# Designing a minibinder against Emticicia ZapA

The target was ZapA from Emticicia, a bacterial cell division protein.

Target sequence: MADNEKIEINLTVLRRVVTLKVQPELEPYFRKANALVNQRLSFYINNNKDAMMDFLDFLIIIAIEGIVENQKNQDKYLLLQEDLDKRLEELSNRLSLN

Starting design, a 94-residue minibinder: SDAEDRKKIADFAAAGAKRLAEFAKKGEAGKYDSDDLQDLIDEVQDRKDAIDLGPNRKAKRTLNTLSVIVLVLAFVIAVVYGEDEEEAKKKKKS

Backbone model:
Amino acid sequence: MADNEKIEINLTVLRRVVTLKVQPELEPYFRKANALVNQRLSFYINNNKDAMMDFLDFLIIIAIEGIVENQKNQDKYLLLQEDLDKRLEELSNRLSLN
Amino acid sequence: SDAEDRKKIADFAAAGAKRLAEFAKKGEAGKYDSDDLQDLIDEVQDRKDAIDLGPNRKAKRTLNTLSVIVLVLAFVIAVVYGEDEEEAKKKKKS
């Protein structure tokens, strides 16, 4: 199996290029994430003409937003797993009568 | 046990923080290298995969979240310090 084959991709954030090796099936996710980061950076830069916040501040906010979204998705997945376990236990009890 | 799982998670977080600090220091010193970023990513994934938390779903969620945090911060560092050499040259001519 070629499960460990990785491809090299370049992700651009403003004028910076970050090079990563990723599994081919993950490339669309990385490119979508990169586009979202750039969209959010443009939004924050254009909507904060005051010099109080800079590029690093916006990048940190975007990183936190991504982590929050990931945590919300993991919570949702955990709740679904717990519900499935309960339903399987109920079925098992009915079938075994024990 | 929960206590054993919490220790594994704490050790993972401490190792990640240490590697992030080392990576950031290289970037601050002007020694950023994309191979260093890739090494950090691979090390975090390998370390995460080596940790066995058994059926502890909450601990697995915490470990996954910490790995994402470490990798996201590594990417932020790469963006901050991975400046294009042509940009540095252009700034010298002005």
């Amino acid at each position: 199996m070629a499960d460990n084959e990785k491809i090299e991709i370049n992700l651009t954030v403003l004028r910076r290029v970050v090079t990563l090796k990723v599994q081919p099936e993950l490339e669309p996710y990385f490119r979508k994430a990169n586009a979202l980061v750039n969209q959010r950076l443009s939004f924050y830069i254009n909507n904060n003409k005051d010099a109080m916040m800079d590029f690093l501040d916006f990048l940190i906010i975007i990183a936190i937003e991504g982590i929050v979204e990931n945590q919300k998705n993991q919570d949702k997945y955990l709740l679904l797993q717990e519900d499935l376990d309960k339903r399987l236990e109920e079925l098992s009890n009915r079938l075994s009568l024990n | 046990s929960d206590a054993e799982d919490r220790k594994k998670i704490a050790d993972f977080a401490a190792a990640g923080a240490k590697r992030l600090a080392e990576f950031a220091k290289k970037g601050e010193a002007g020694k950023y290298d994309s191979d260093d970023l890739q090494d950090l990513i691979d090390e975090v994934q390998d370390r995460k995969d080596a940790i066995d938390l058994g059926p502890n779903r909450k601990a697995k969620r915490t470990l996954n979240t910490l790995s994402v945090i470490v990798l996201v911060l590594a990417f932020v560092i790469a963006v901050v310090y991975g400046e294009d050499e042509e940009e540095a040259k252009k700034k010298k001519k002005s």

The site combined the target's strand and loop region around L11 to K21 with a helical surface running from nonpolar F55, L59, A63 and I67 to polar N70, Q74, Q81 and D85. The binder laid its third helix along this surface, while its second helix met target K6, L20 and K21. All structures and outcomes here were computed, and no affinity was measured.

## 1. Q38K + A78G

Binding after Q38K + A78G was predicted to be much weaker. In the second helix, binder Q38 had hydrogen-bonded to the backbone of target K21, and in the third, A78 had rested on target V18. The variant had no reliable pose. Lysine may have been repelled by K21, while glycine removed a methyl group and tends to loosen helices. The starting sequence remained the working design.

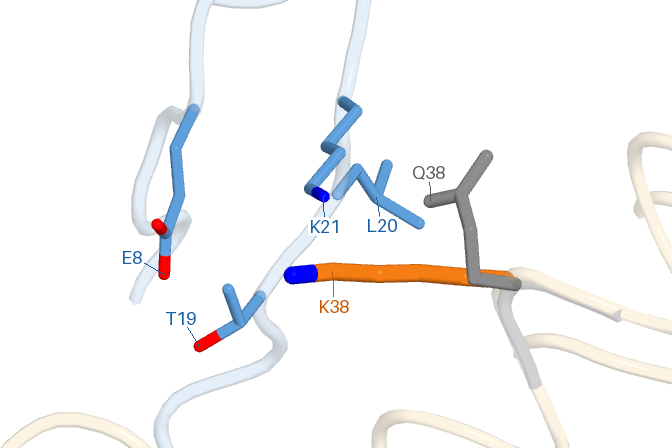
Q38K modelled on the earlier pose near target T19, L20 and K21, with the old side chain gray, the new one orange and target residues blue. In every panel, a dashed line is a polar contact in that particular model; a bond that most other predictions lack is treated as absent in the text.

## 2. I9L + R61L + E83P

Here is what I9L + R61L + E83P did: it raised predicted affinity greatly. Binder R61, in the third helix, had leaned on target Q74, and leucine reached nonpolar L78 as well. In the following loop, E83 had only grazed target R16, whereas P83 formed a backbone hydrogen bond with V17. Binder E85 also gained contact with target T12. Position 9, in the first helix, had no lasting contact either way.

Better nonpolar packing and a stiffer loop were both plausible causes, though no edit was tested alone. All three entered the working design.

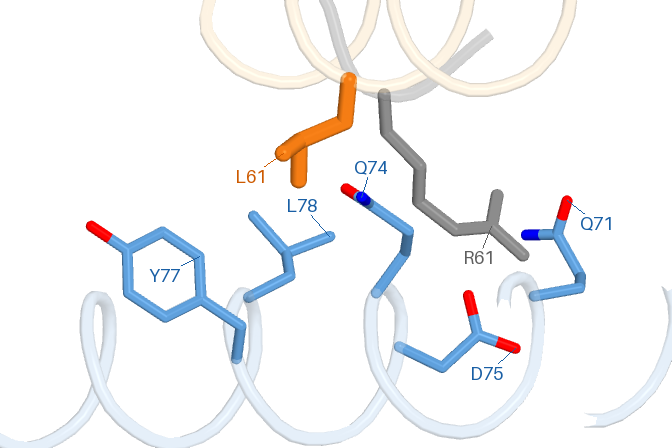
R61L beside target Q74, Y77 and L78.

## 3. G82Q + P83Q + D84N

The binder bearing G82Q + P83Q + D84N was predicted to engage the target far less tightly than the working design. In this binder loop, G82 and P83 had made backbone hydrogen bonds to target R16 and V17, with D84 only brushing the target. No dependable pose emerged. Replacing both glycine and proline may have altered the loop shape that aligned those bonds, and the edits were dropped.

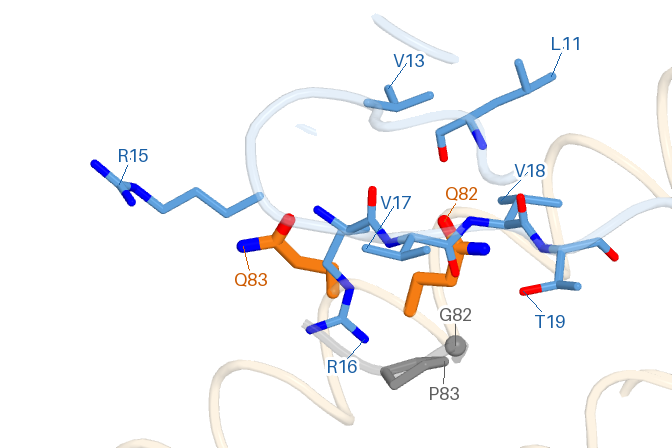
G82Q and P83Q placed on the earlier pose near target R15, R16 and V17.

## 4. L37I + P83Y

Predicted binding after L37I + P83Y was much weaker, so neither edit was kept. Binder L37, in the second helix, had been in marginal contact with target V18 and T19, while P83 had bonded to the V17 backbone. The complex could not be modelled with confidence. Losing proline's constraint was again a candidate cause, but isoleucine's branching could also have disturbed its helix.

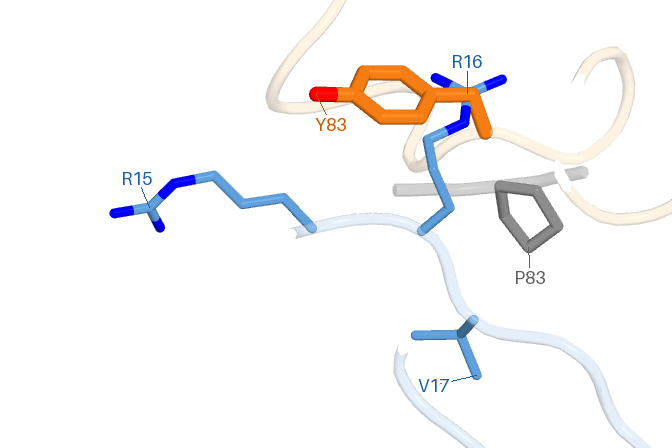
P83Y overlaid on the earlier pose beside target R15, R16 and V17.

## 5. Y81W + G82D

Y81W + G82D sharply lowered predicted affinity. Binder Y81, at the end of the third helix, had hardly met target R16, and G82 had bonded to it through the backbone. Although aspartate might seem a natural partner for arginine, the variant found no convincing pose. The turn may have needed glycine's flexibility, or lacked room for tryptophan. The working design was unchanged.

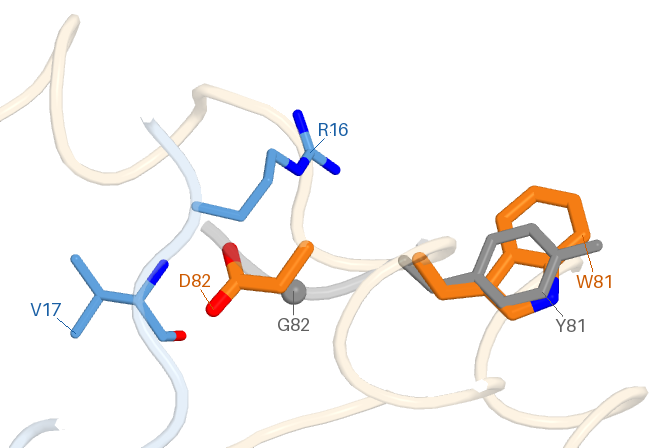
Y81W and G82D set on the earlier pose near target R16 and V17.

## 6. F75Y

The binder bearing F75Y was expected to hold the target far less tightly than the working design. In the third helix, F75 had packed against target L11, V13 and V18. Tyrosine kept the two valines but lost L11. The added hydroxyl probably fitted poorly among these nonpolar side chains, where burying a polar group is costly. Phenylalanine stayed.

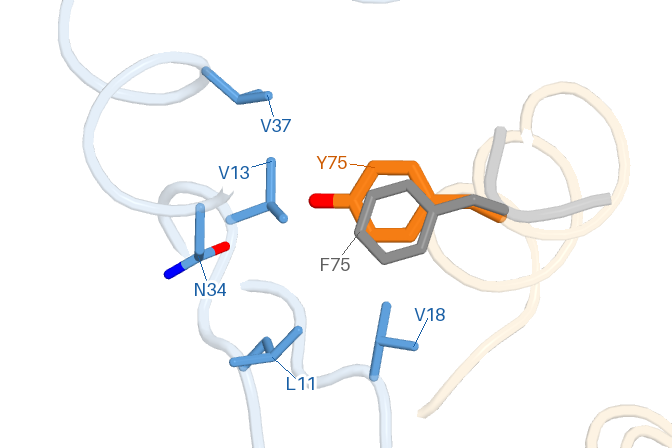
F75Y among target L11, V13 and V18.

## 7. V72E + P83K + D84A

Binding after V72E + P83K + D84A was computed to be much weaker, with no trustworthy pose. Binder V72, in the third helix, had sat against target A63 and I67, an unpromising place for a charge. In the loop, P83 had bonded to target V17 and D84 had made only glancing contact. The new glutamate or the lost proline could each have been responsible, and all three edits were discarded.

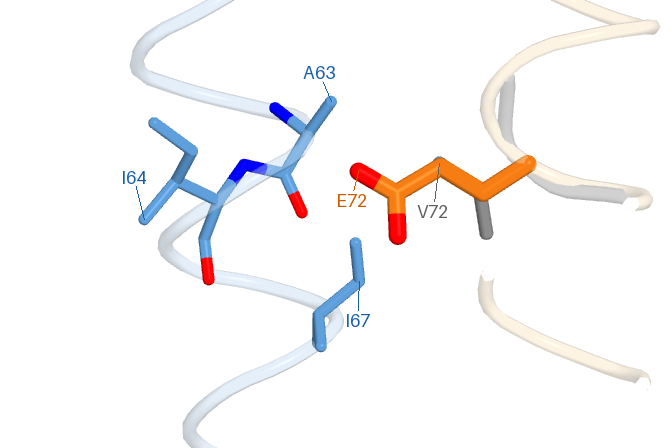
V72E superposed on the earlier pose near target A63, I64 and I67.

## 8. F75E

What F75E did to this binder was cut its predicted affinity steeply. The ring that had covered target L11, V13 and V18 gave way to a carboxylate, and no reliable pose remained. Together with F75Y, this suggested that the patch called for a fully nonpolar side chain. F75 was retained.

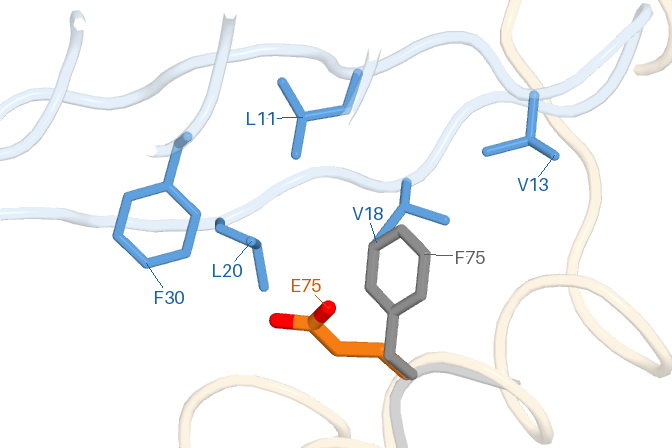
F75E modelled on the earlier pose among target L11, V13, V18, L20 and F30.

## 9. L71F + V76I

The binder bearing L71F + V76I was predicted to engage the target more tightly than the working design. Both positions lay in the third helix. Binder L71 had made no consistent contact, but phenylalanine reached target F30. I76 packed on target L59 as valine had, while binder V72 lost its contact with target I67. The aromatic pairing and the slightly larger isoleucine could each have filled nonpolar space. Both edits were carried forward.

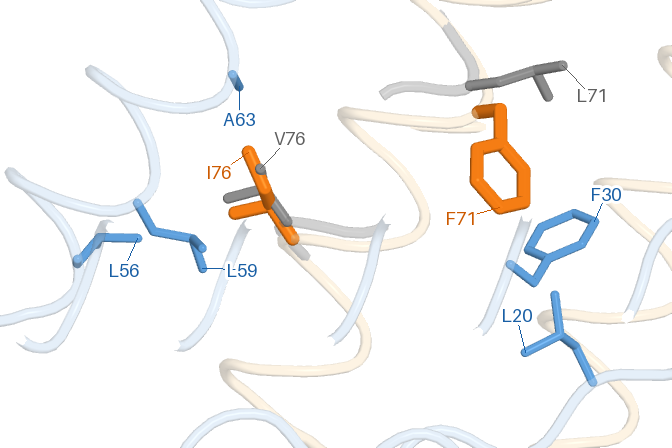
L71F and V76I with target F30, L56, L59 and A63.

## 10. L37K + T62V + V72R

Modelled binding after L37K + T62V + V72R was much weaker, and the variant could not be placed with confidence. Binder L37 had skimmed target V18 and T19, T62 in the third helix had no regular partner, and V72 had packed on target A63. Two nonpolar residues became charged. As with V72E, a charge facing A63 was a likely problem, though it was never isolated. None of the edits was adopted.

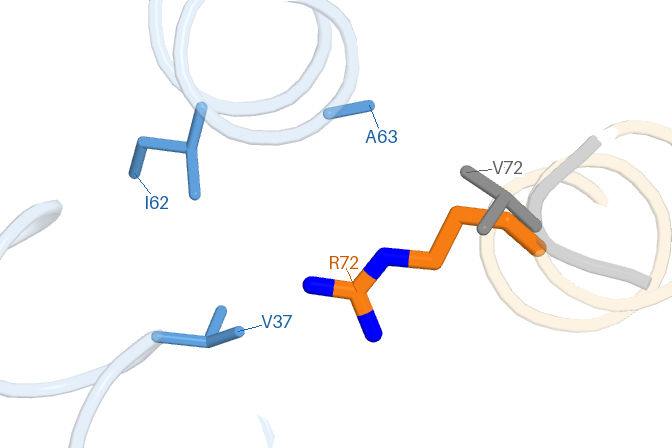
V72R laid on the earlier pose near target V37, I62 and A63.

## 11. V68L

V68L raised this binder's predicted affinity. Binder V68, in the third helix, had touched target N70 in the starting design but no longer did so consistently. Leucine restored the contact, probably through its longer reach, and it also suits a helix better than valine does. This single edit joined the working design.

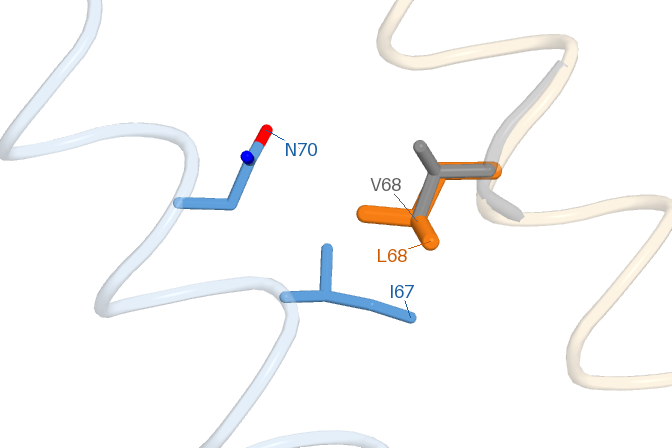
V68L next to target I67 and N70.

## 12. K58R

The binder bearing K58R was predicted to bind about as tightly as the working design. Binder K58, early in the third helix, had no stable contact, and arginine only brushed target L78. The edit preserved the charge and apparently added too little to matter, so it was not kept.

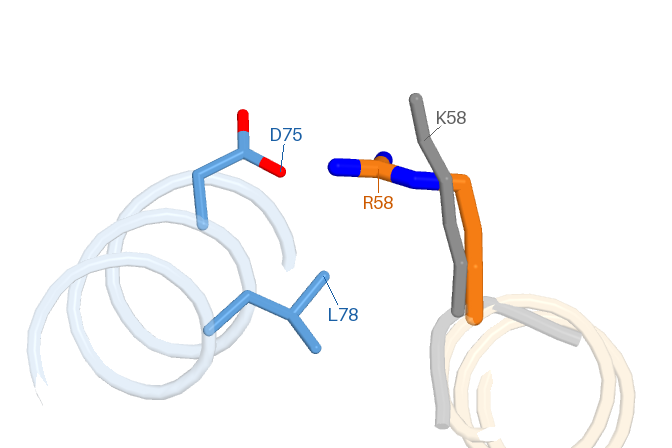
K58R near target D75 and L78.

## 13. K58R + V80F + G82S

Binding after K58R + V80F + G82S was predicted to be much weaker. Binder R58 now packed on target L78, and S82 kept glycine's backbone bond to target R16. However, F80, near the end of the third helix, lost the backbone bond that valine had made to R16, and binder A88 came off target V17. Since K58R alone had been neutral, the other two edits were the likelier cause. The working design stood.

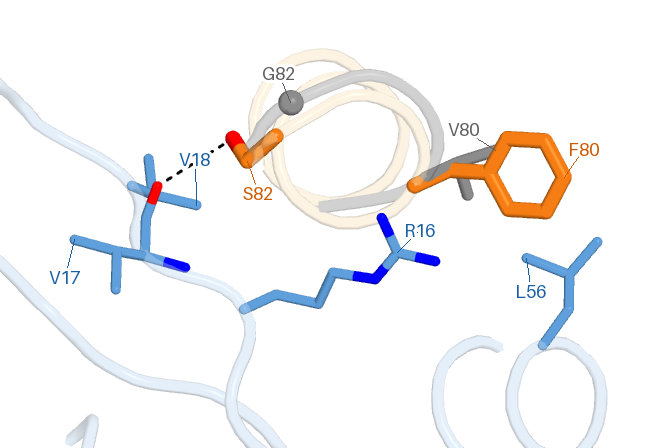
V80F and G82S near target R16, V17, V18 and L56.

## 14. R6A + I41L + D84T

R6A + I41L + D84T left predicted affinity about the same. Binder position 6, in the first helix, had no lasting contact before or after. Position 41, in the second, still just grazed target L20, and loop position 84 still skimmed R15, R16 and V17. Binder V79 lost its backbone bond to target R16 without evident cost. These peripheral side chains seemed tolerant of change, but the edits were not taken up.

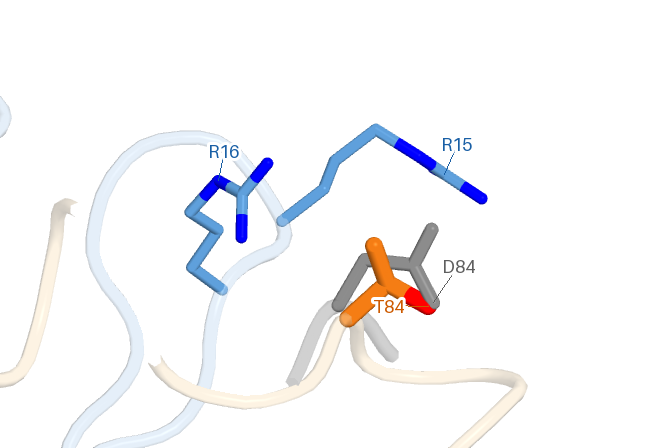
D84T beside target R15 and R16.

## 15. V80F + G82S

The binder bearing V80F + G82S was computed to engage the target far less tightly than the working design. Both positions kept their backbone bonds to target R16. Binder F80 added packing on target L56, S82 added a hydrogen bond to the V17 backbone, and binder V79 and E85 picked up target V18 and V17, respectively.

These contacts did not explain the loss. The variant did show that the pair was unfavorable without K58R, although not which member was to blame. Both were rejected.

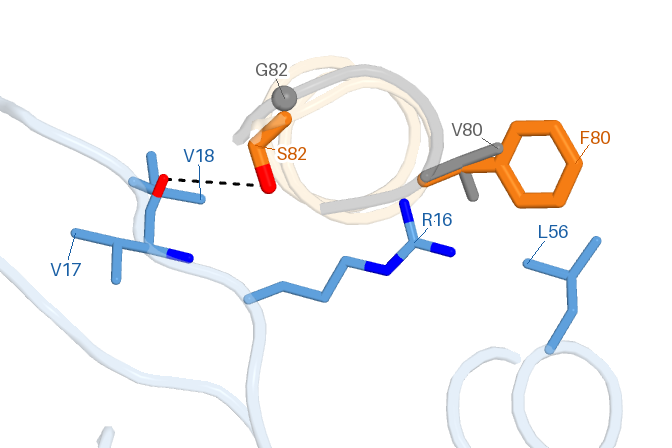
V80F and G82S with target R16, V17, V18 and L56.

## 16. F23L + K58R

Predicted binding after F23L + K58R was essentially unchanged. Binder position 23, in the first helix, made no steady contact with either side chain. Unlike lysine, R58 packed on target L78, and binder S34 and V79 gained contacts with target T19 and V18. These additions were evidently too minor to register, and the working design stayed as it was.

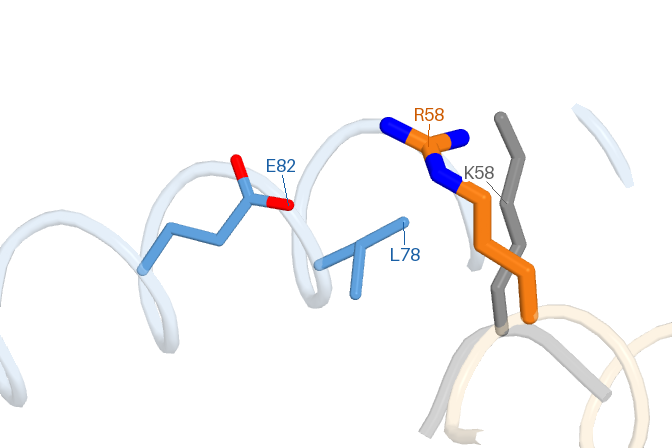
K58R with target L78 and E82.

## 17. D42E + V79K

Here is what D42E + V79K did: it greatly lowered predicted affinity and left no credible pose. Binder D42, in the second helix, had formed a salt bridge with target K6. V79, in the third, had nestled among target V13, R16, F55 and L59. Glutamate preserved the charge at 42, so a lysine in the largely nonpolar pocket beside R16 was the more probable culprit, though it was not tested alone. Neither edit was kept.

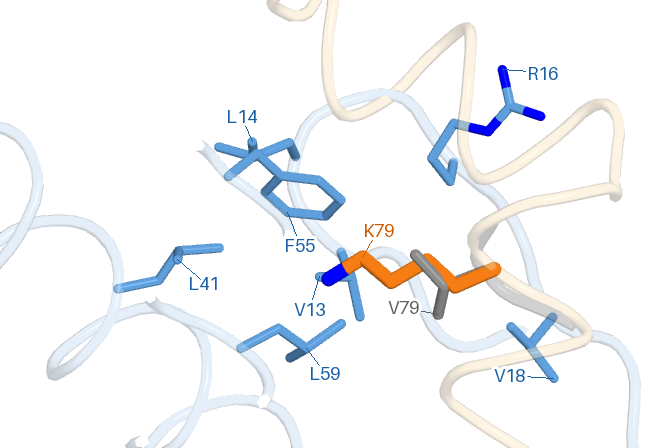
V79K placed on the earlier pose among target V13, R16, F55 and L59.

## 18. I41L + K58R

The binder bearing I41L + K58R was expected to bind about as tightly as the working design. Binder L41 touched target L20 as lightly as isoleucine had. R58 packed on target L78 and formed a salt bridge with E82, where lysine had made no steady contact. A salt bridge at the rim competes with water, which may explain the lack of gain. The edits were left out.

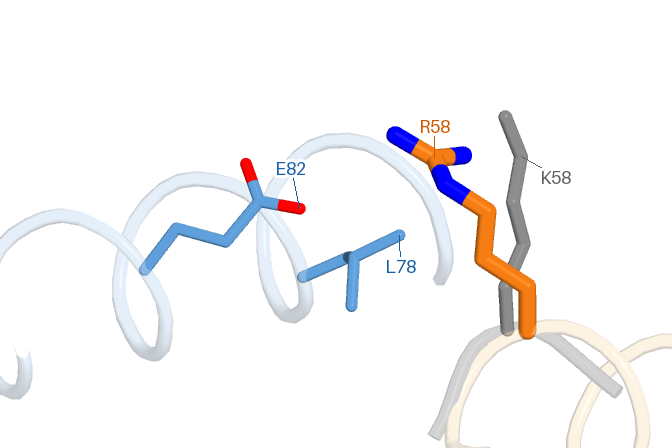
K58R alongside target L78 and E82.

## The best design and what the target favored

The best design was variant 11, carrying I9L + R61L + V68L + L71F + V76I + E83P. It had a confidently modelled interface and was predicted to bind much more strongly than the starting design.

Final sequence: SDAEDRKKLADFAAAGAKRLAEFAKKGEAGKYDSDDLQDLIDEVQDRKDAIDLGPNRKAKLTLNTLSLIVFVLAFIIAVVYGPDEEEAKKKKKS

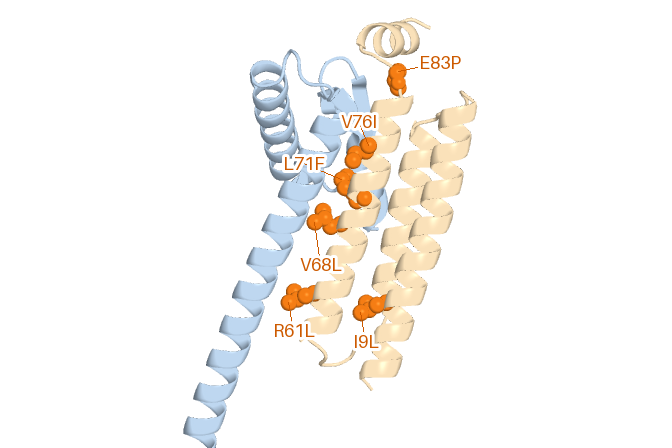
The final complex, with the target pale blue, the binder pale orange and side chains that differ from the start as orange spheres.

The predictions favored a nonpolar face on the binder's third helix. At its center, F75 covered target L11, V13, V18 and L20, and V79 sat against V13, F55 and L59. Around them, binder F71 met target F30, V72 met A63, I76 met L59 and A78 met V18. Further along, leucines at 68 and 61 reached target N70 and Q74/L78. Of the retained edits, only V68L was shown to help the prediction by itself.

The models also favored glycine at 82 and proline at 83, in a stretch whose backbone bonded to target R15, R16 and V17. Polar anchors lay around the edge, pairing binder Q38, D42, R57 and T65 with target K21, K6, D85 and Q74, respectively.

The predictions argued most directly against polar groups at binder position 75. On the evidence of combined edits, they also disfavored charges at 72 and 79, replacing G82 or P83, and bulkier residues at 80 or 81. Extra rim contacts from position 58 brought no predicted benefit.